# Side-chain replacements in a minibinder against a Bacillaceae GAF domain

A binder at this site had to cover greasy side chains while accommodating the positive charges around them. The target, a GAF domain-containing protein from Bacillaceae, presented leucine, isoleucine, methionine and proline on helices and loops, interspersed with arginine and lysine. All structures here were models, and every gain, loss or preservation of binding was judged by computation, not measured.

The target sequence was: MEVIQVEIEQKLHDLCMNTSSDFSAIAHVDQGNQTIRWEYAHGYTNNRFKNMVIRPGKGLSGSVVRFGTTMILDIDTPDRQRTRLQYPIMLAENLVSAVAVPIQMNGKVGGVLLIGSRNEVKYSTEHVEHLKKVADEIAAIKK

The starting binder, 70 residues long, was: SREERIRRKLRELVRKGDFDGIIDFIEKEFGVRLSDEQVEILRELFELIIDENPDIAVDMIMLALEELLQ

Backbone model:
Amino acid sequence: MEVIQVEIEQKLHDLCMNTSSDFSAIAHVDQGNQTIRWEYAHGYTNNRFKNMVIRPGKGLSGSVVRFGTTMILDIDTPDRQRTRLQYPIMLAENLVSAVAVPIQMNGKVGGVLLIGSRNEVKYSTEHVEHLKKVADEIAAIKK
Amino acid sequence: SREERIRRKLRELVRKGDFDGIIDFIEKEFGVRLSDEQVEILRELFELIIDENPDIAVDMIMLALEELLQ
């Protein structure tokens, strides 16, 4: 467990550096009760993420899990300030831009990988493709 | 302090699942009338967070209020 945690935390650190993001995090999806909990993070400013329990199907992480798709909220997103208030992780860490992708495990969405910034930025297709690659690497580590 | 009293009351209302009570308390405490849109933002946030830890729900409501009332 300590070795896996260190490896995941290093990937979250590197992800922030490689995407010029302030925050990165991984959520776990409990297949038994469909709840979502943030499991690992880098660049957090408080411990709120550790205590969040999110219902599937709504919010940023819930939408990624429900639809299995990338969710982007950045400078090009219509109504972005209002929308971010409905995403607890963005509110808790004062993120104004974020991208989240699913982590596929055993043929299902087993997690969510997120990056975010405290500044209004545009997340490009290249950022999303990199994030998806890292999500696959994380899935391989967690087996 | 005033914040501690507000958080304590909100915690009671969150534990009860009393969203209408939360809105009434906020409007009275802050002297405001929330728009239908603002109420829906708070409702979605309240319903999204499972009340396993009511302190986190209170935190999220307070953070959202700070931004809505600017």

The binder met the target with its third and fourth helices and the loop between them. Each round made a replacement in the running best, initially the starting design, and was compared with it.

## Round 1: E67P

With E67P, the binder was predicted to bind more weakly. Its Glu67, in the fourth helix, had formed a salt bridge with target Arg84 and rested against target Leu85. Proline kept only the leucine contact. Losing the charge pair probably mattered, and proline, which lacks a backbone NH, may also have strained the helix.

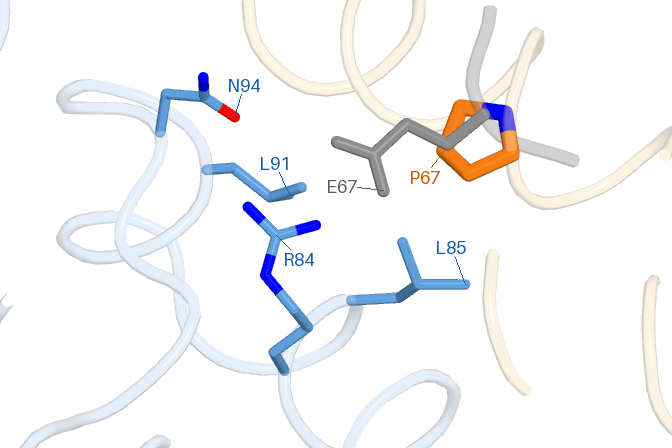
E67P near target Arg84, Leu85, Leu91 and Asn94, with the old side chain gray, the new one orange and target residues blue. Each close-up shows one of several predicted models, with close polar atoms joined by dashes; the text counts only contacts that most of the models share.

## Round 2: E67R

E67R also gave weaker predicted binding. The binder's new arginine touched target Leu85 and Leu91 and hydrogen-bonded to target Asn94, but it put a positive charge beside target Arg84. The added contacts apparently could not make up for turning an attraction into a repulsion.

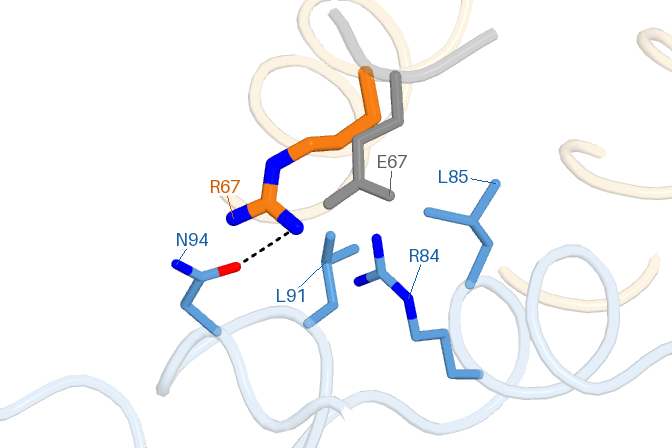
E67R with target Arg84, Leu85, Leu91 and Asn94.

## Round 3: L68E

The L68E variant was predicted to bind more weakly. Like the original leucine near the end of the fourth helix, glutamate lay against target Leu85, and it added a salt bridge to target Arg82. However, binder Ile41 lost its contact with that arginine, and binder Leu48 lost its backbone hydrogen bond to target Arg55. The new charge pair seemed to come at the expense of the fit elsewhere.

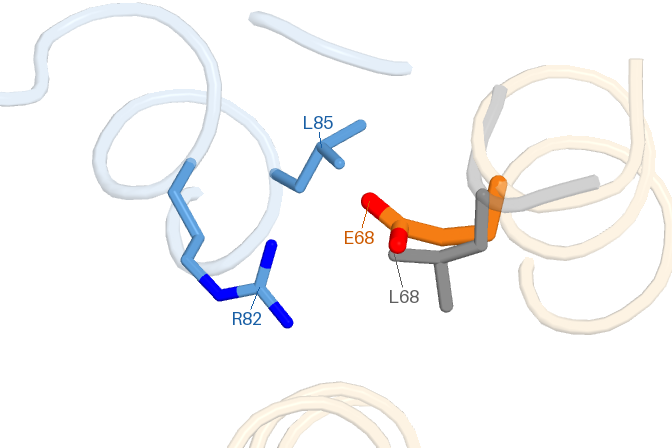
L68E beside target Arg82 and Leu85.

## Round 4: L68W

Predicted binding weakened with L68W as well. Despite its size, tryptophan only grazed target Leu85, while binder Ile41 and Leu45 lost their contacts with target Arg82 and Pro88, respectively. Both replacements at position 68 thus disturbed the third helix's contacts, suggesting that leucine helped the two helices sit on the target together.

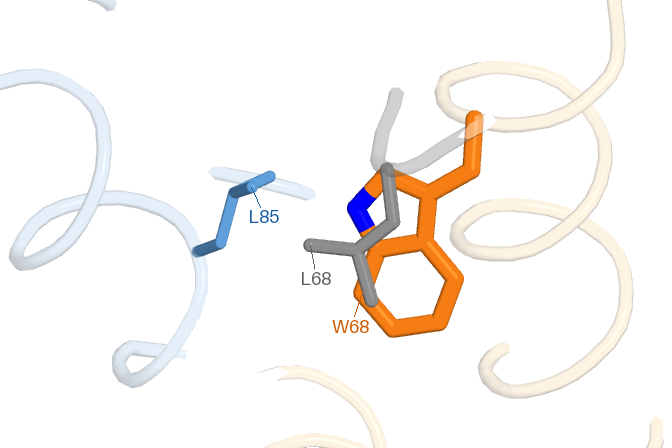
L68W next to target Leu85.

## Round 5: L63Y

L63Y was predicted to bind far more weakly. Binder Leu63, in the fourth helix, had nestled against target Arg48 and Leu91. With tyrosine the complex could not be modelled reliably, so no new contacts could be described. A large ring with a polar tip may have been a poor match for that space.

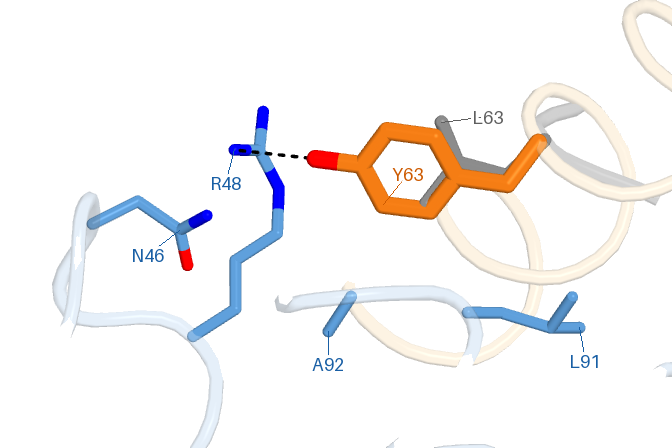
L63Y with target Asn46, Arg48, Leu91 and Ala92.

## Round 6: L48D

L48D left predicted binding about the same. At the end of the third helix, binder Leu48 had touched target Ile54, Lys58, Gly59 and Pro88. Aspartate retained only the Lys58 contact, along with the backbone hydrogen bond to target Arg55. Giving up so much packing at no clear cost suggested that the backbone mattered more here than the leucine side chain. The starting design remained the running best.

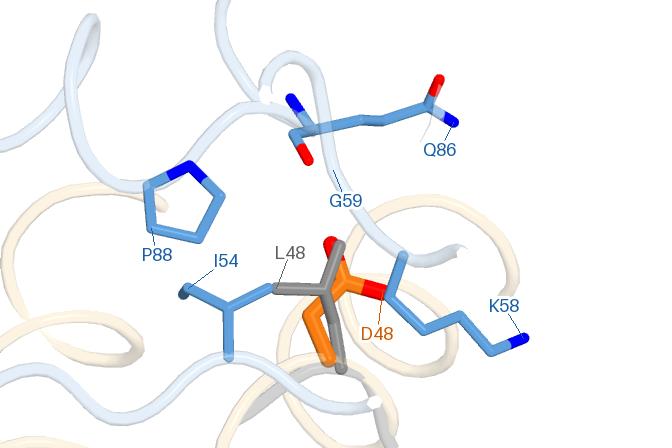
L48D among target Ile54, Lys58, Gly59, Gln86 and Pro88.

## Round 7: I50E

The I50E variant was predicted to bind about as tightly as the running best. In the binder's loop, Ile50 had lain against target Thr35, Val53 and Arg55 and formed a backbone hydrogen bond with that valine. Glutamate merely brushed Arg55. The contacts did not explain why these losses were tolerated, and the replacement was not kept.

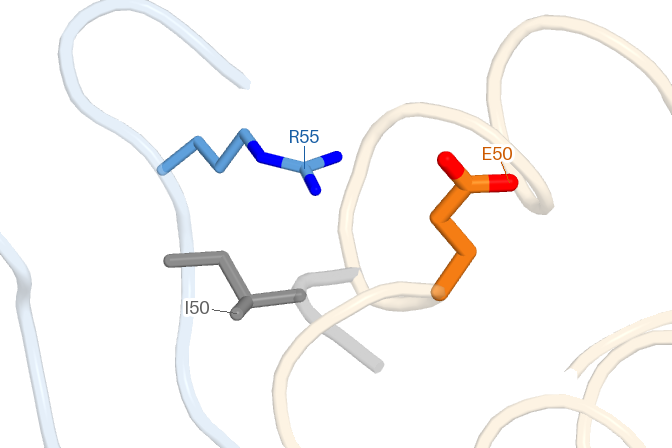
I50E near target Arg55, with the old binder superimposed on the new pose.

## Round 8: L48G

With L48G, the binder was predicted to bind far more tightly. Glycine gave up all of leucine's side-chain contacts but preserved the backbone hydrogen bond to target Arg55. Along the third helix, binder Ile41 and Leu45 now reached target Gln86, and binder Glu44 formed a salt bridge with target Lys58.

Removing the side chain may have let the helix settle against the target. Glycine also readily adopts backbone angles common at helix ends. Either effect could explain why it gained where aspartate had only broken even. This design became the running best.

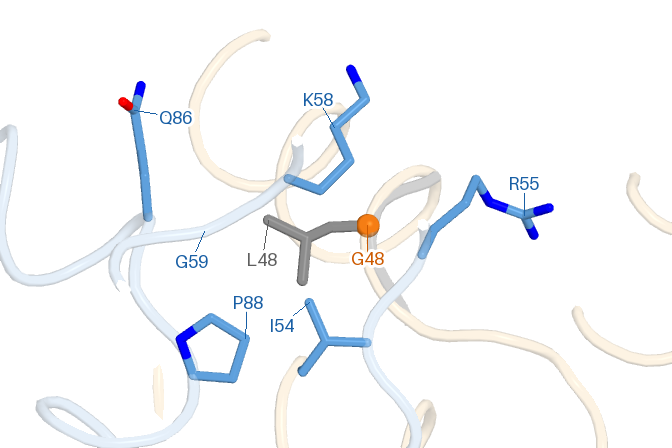
L48G with target Ile54, Arg55, Lys58, Gly59, Gln86 and Pro88.

## Round 9: I49F

Adding I49F tightened predicted binding further. At the start of the binder's loop, Ile49 had touched only target Pro88. Phenylalanine extended across target Met52, Ile54 and Pro88 and made a hydrogen bond to target Arg55 involving the backbone. Binder Asn53 also gained a hydrogen bond to the backbone of target Asn51. The flat, nonpolar ring probably covered a hydrophobic patch that isoleucine could not span. The running best now carried L48G+I49F.

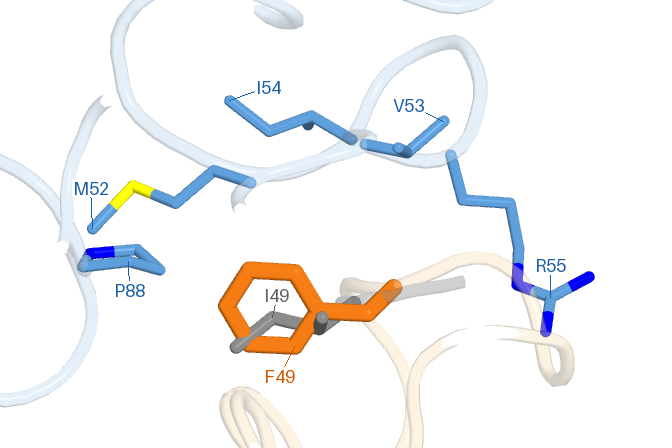
I49F with target Met52, Val53, Ile54, Arg55 and Pro88.

## Round 10: L63E

L63E was predicted to bind far more weakly. Glutamate still touched target Leu91 and formed a salt bridge with target Arg48, but binder Asp59 lost its packing against that arginine, and binder Met60 lost contact with target Met52. Stripping water from a carboxylate beside a leucine is costly, and the salt bridge probably did not repay it. Together with the tyrosine result, this pointed to a need for a compact, nonpolar side chain.

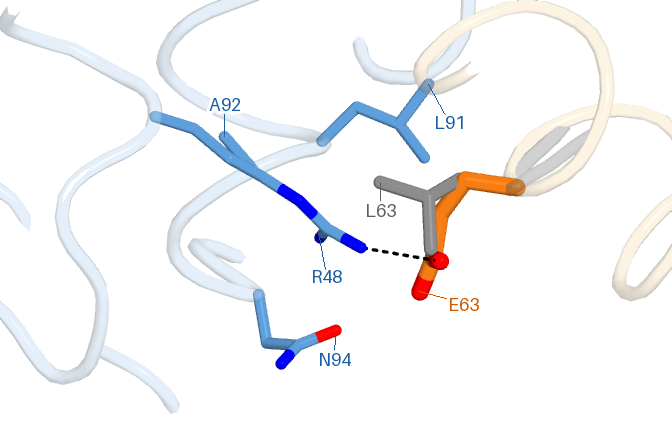
L63E near target Arg48, Leu91, Ala92 and Asn94.

## Round 11: F49Y

Predicted binding became far weaker with F49Y. Tyrosine stayed against target Ile54 and Pro88 but lost the Met52 contact and the hydrogen bond to Arg55. Binder Glu47 also lost its hydrogen bond to that arginine, and binder Leu45 no longer touched target Gln86 or Pro88. Since tyrosine differs from phenylalanine by just a hydroxyl, the patch probably had neither room nor a partner for that polar group.

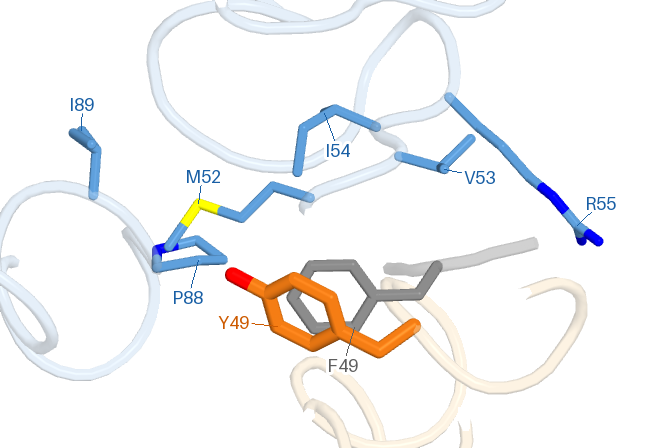
F49Y with target Met52, Val53, Ile54, Arg55, Pro88 and Ile89.

## Round 12: L63Y

L63Y, this time added to L48G+I49F, was again predicted to bind far more weakly. Leucine had still been resting against target Arg48 and Leu91, and tyrosine once more yielded no dependable model of the complex. The changes around the binder's loop had apparently made this position no more accommodating.

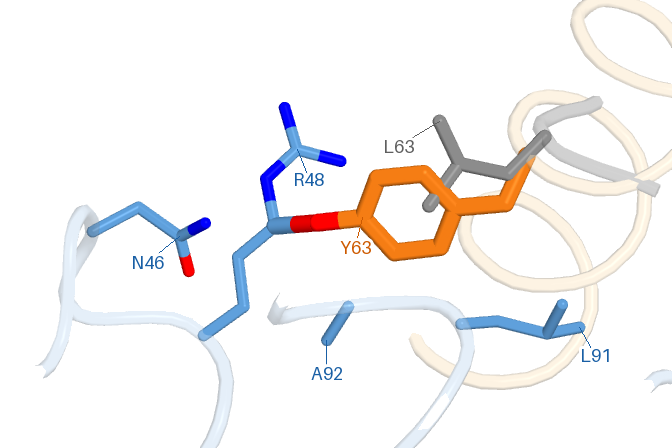
L63Y beside target Asn46, Arg48, Leu91 and Ala92.

## Round 13: I56M

The I56M variant was predicted to bind more tightly. Early in the fourth helix, binder Ile56 had touched target Arg48 and Met52. Methionine kept both and also reached target Asn51, while binder Asn53 gained packing and a hydrogen bond to the backbone at target Val53.

Binder Met60 lost contact with target Arg48 and Ala92, and binder Ile50 with target Thr35. On balance, the longer, unbranched side chain seemed to follow the target's surface better. The running best became L48G+I49F+I56M.

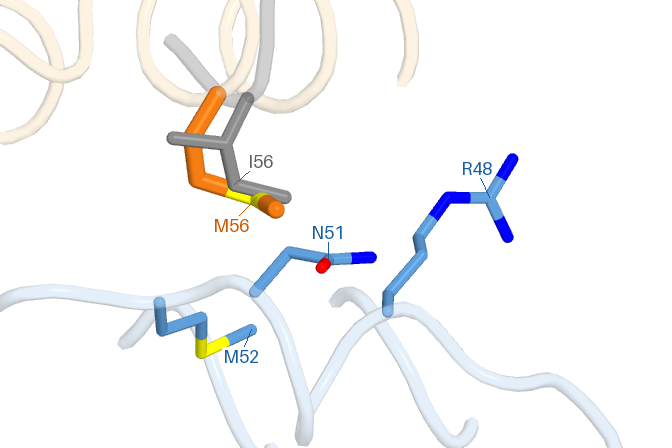
I56M with target Arg48, Asn51 and Met52.

## Round 14: A64E

With A64E, predicted binding was far weaker. Binder Ala64, in the fourth helix, had only skimmed target Leu91, and the glutamate variant gave no trustworthy bound structure. A residue with little contact can still matter by being small: a longer, charged side chain may have been hard to fit beside the target's leucines.

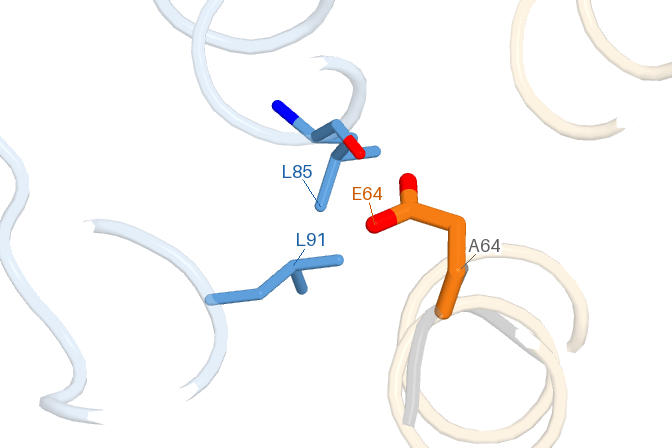
A64E near target Leu85 and Leu91, with the variant superimposed on the earlier design's pose.

## Round 15: F49I

The reversion F49I was predicted to bind more weakly. Isoleucine again touched only target Pro88, giving up Met52, Ile54 and the hydrogen bond to Arg55. Binder Asn53 also let go of target Val53. This supported the inference that the ring's reach was valuable, even with binder Met56 in place.

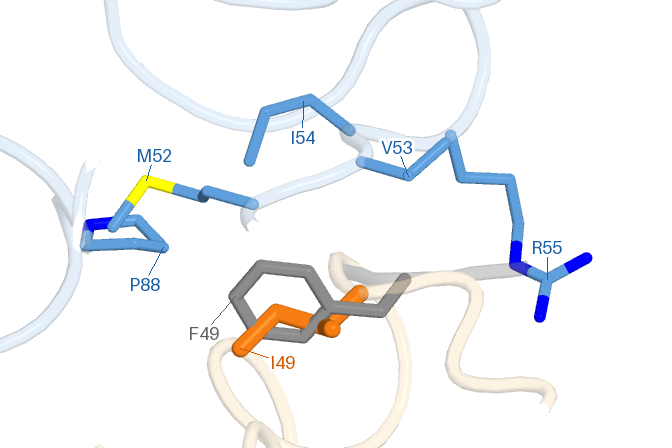
F49I among target Met52, Val53, Ile54, Arg55 and Pro88.

## Round 16: I50L

I50L weakened predicted binding. Leucine kept isoleucine's packing and backbone hydrogen bond with target Val53 and added contacts with target Thr35 and Arg55, but binder Asn53 lost its hold on Val53. That loss may have outweighed the additions. Since glutamate had been tolerated here in the starting design, the position offered no simple side-chain rule.

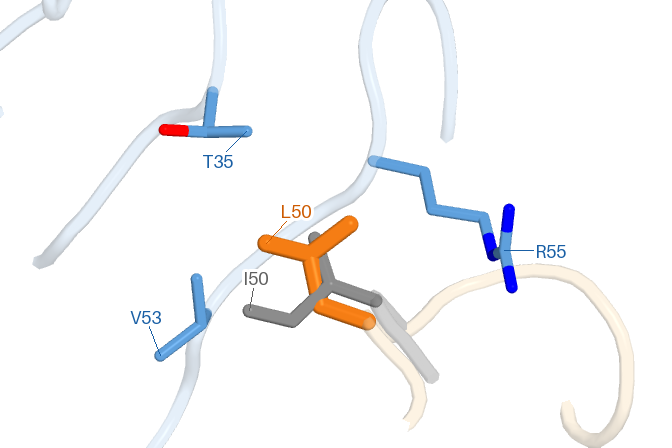
I50L with target Thr35, Val53 and Arg55.

## Round 17: E67F

The E67F variant was predicted to bind more weakly. Phenylalanine lay against target Leu85 and Leu91 but could not pair with target Arg84. Binder Leu68 also lost contact with Leu85, and binder Asn53 with target Val53. All three replacements of Glu67 had removed the same salt bridge, making it the likeliest common cause.

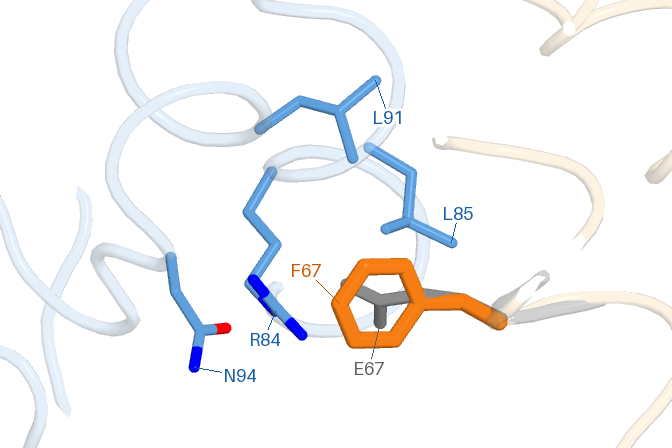
E67F beside target Arg84, Leu85, Leu91 and Asn94.

## What this target wanted from a binder

The best design overall carried L48G+I49F+I56M. It had a confidently modelled interface and was predicted to bind far more tightly than the start.

Its sequence was: SREERIRRKLRELVRKGDFDGIIDFIEKEFGVRLSDEQVEILRELFEGFIDENPDMAVDMIMLALEELLQ

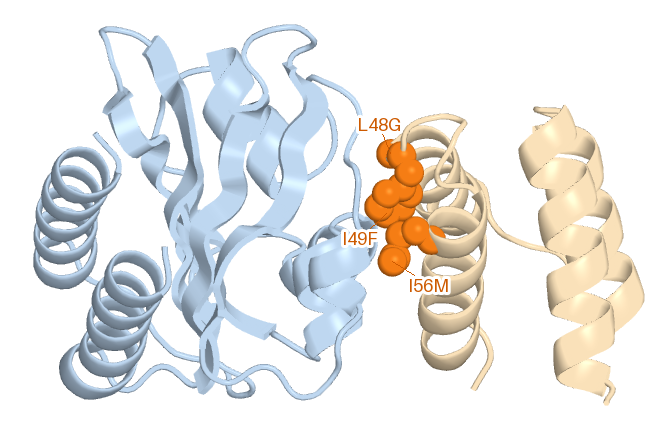
The whole final complex, with the target pale blue, the binder pale orange and side chains that differ from the start as orange spheres.

The predictions favored glycine at binder position 48, with its backbone bonded to target Arg55, followed by phenylalanine at 49 across target Met52, Ile54 and Pro88. On the fourth helix, they favored flexible methionine at 56, leucine at 63 against target Arg48 and Leu91, small alanine at 64, and leucine at 68 against target Leu85. Binder Ile41, Leu45 and Met60 supplied further nonpolar packing, although they were never varied.

Acidic residues complemented the surrounding positive charges. The predictions favored keeping binder Glu67 opposite target Arg84. In the final model, binder Glu37 also paired with target Arg82, Glu44 and Glu47 with target Lys58, Asp51 with target Arg55, and Asp59 with target Arg48, though none was tested individually.

The predictions argued against a hydroxyl on the ring at binder position 49, leucine at 50, bulky aromatics at 63 or 68, and glutamate at 63, 64 or 68, even where it made a salt bridge. They favored close-fitting nonpolar side chains over the target's hydrophobic surface, with acids placed where they left that packing undisturbed.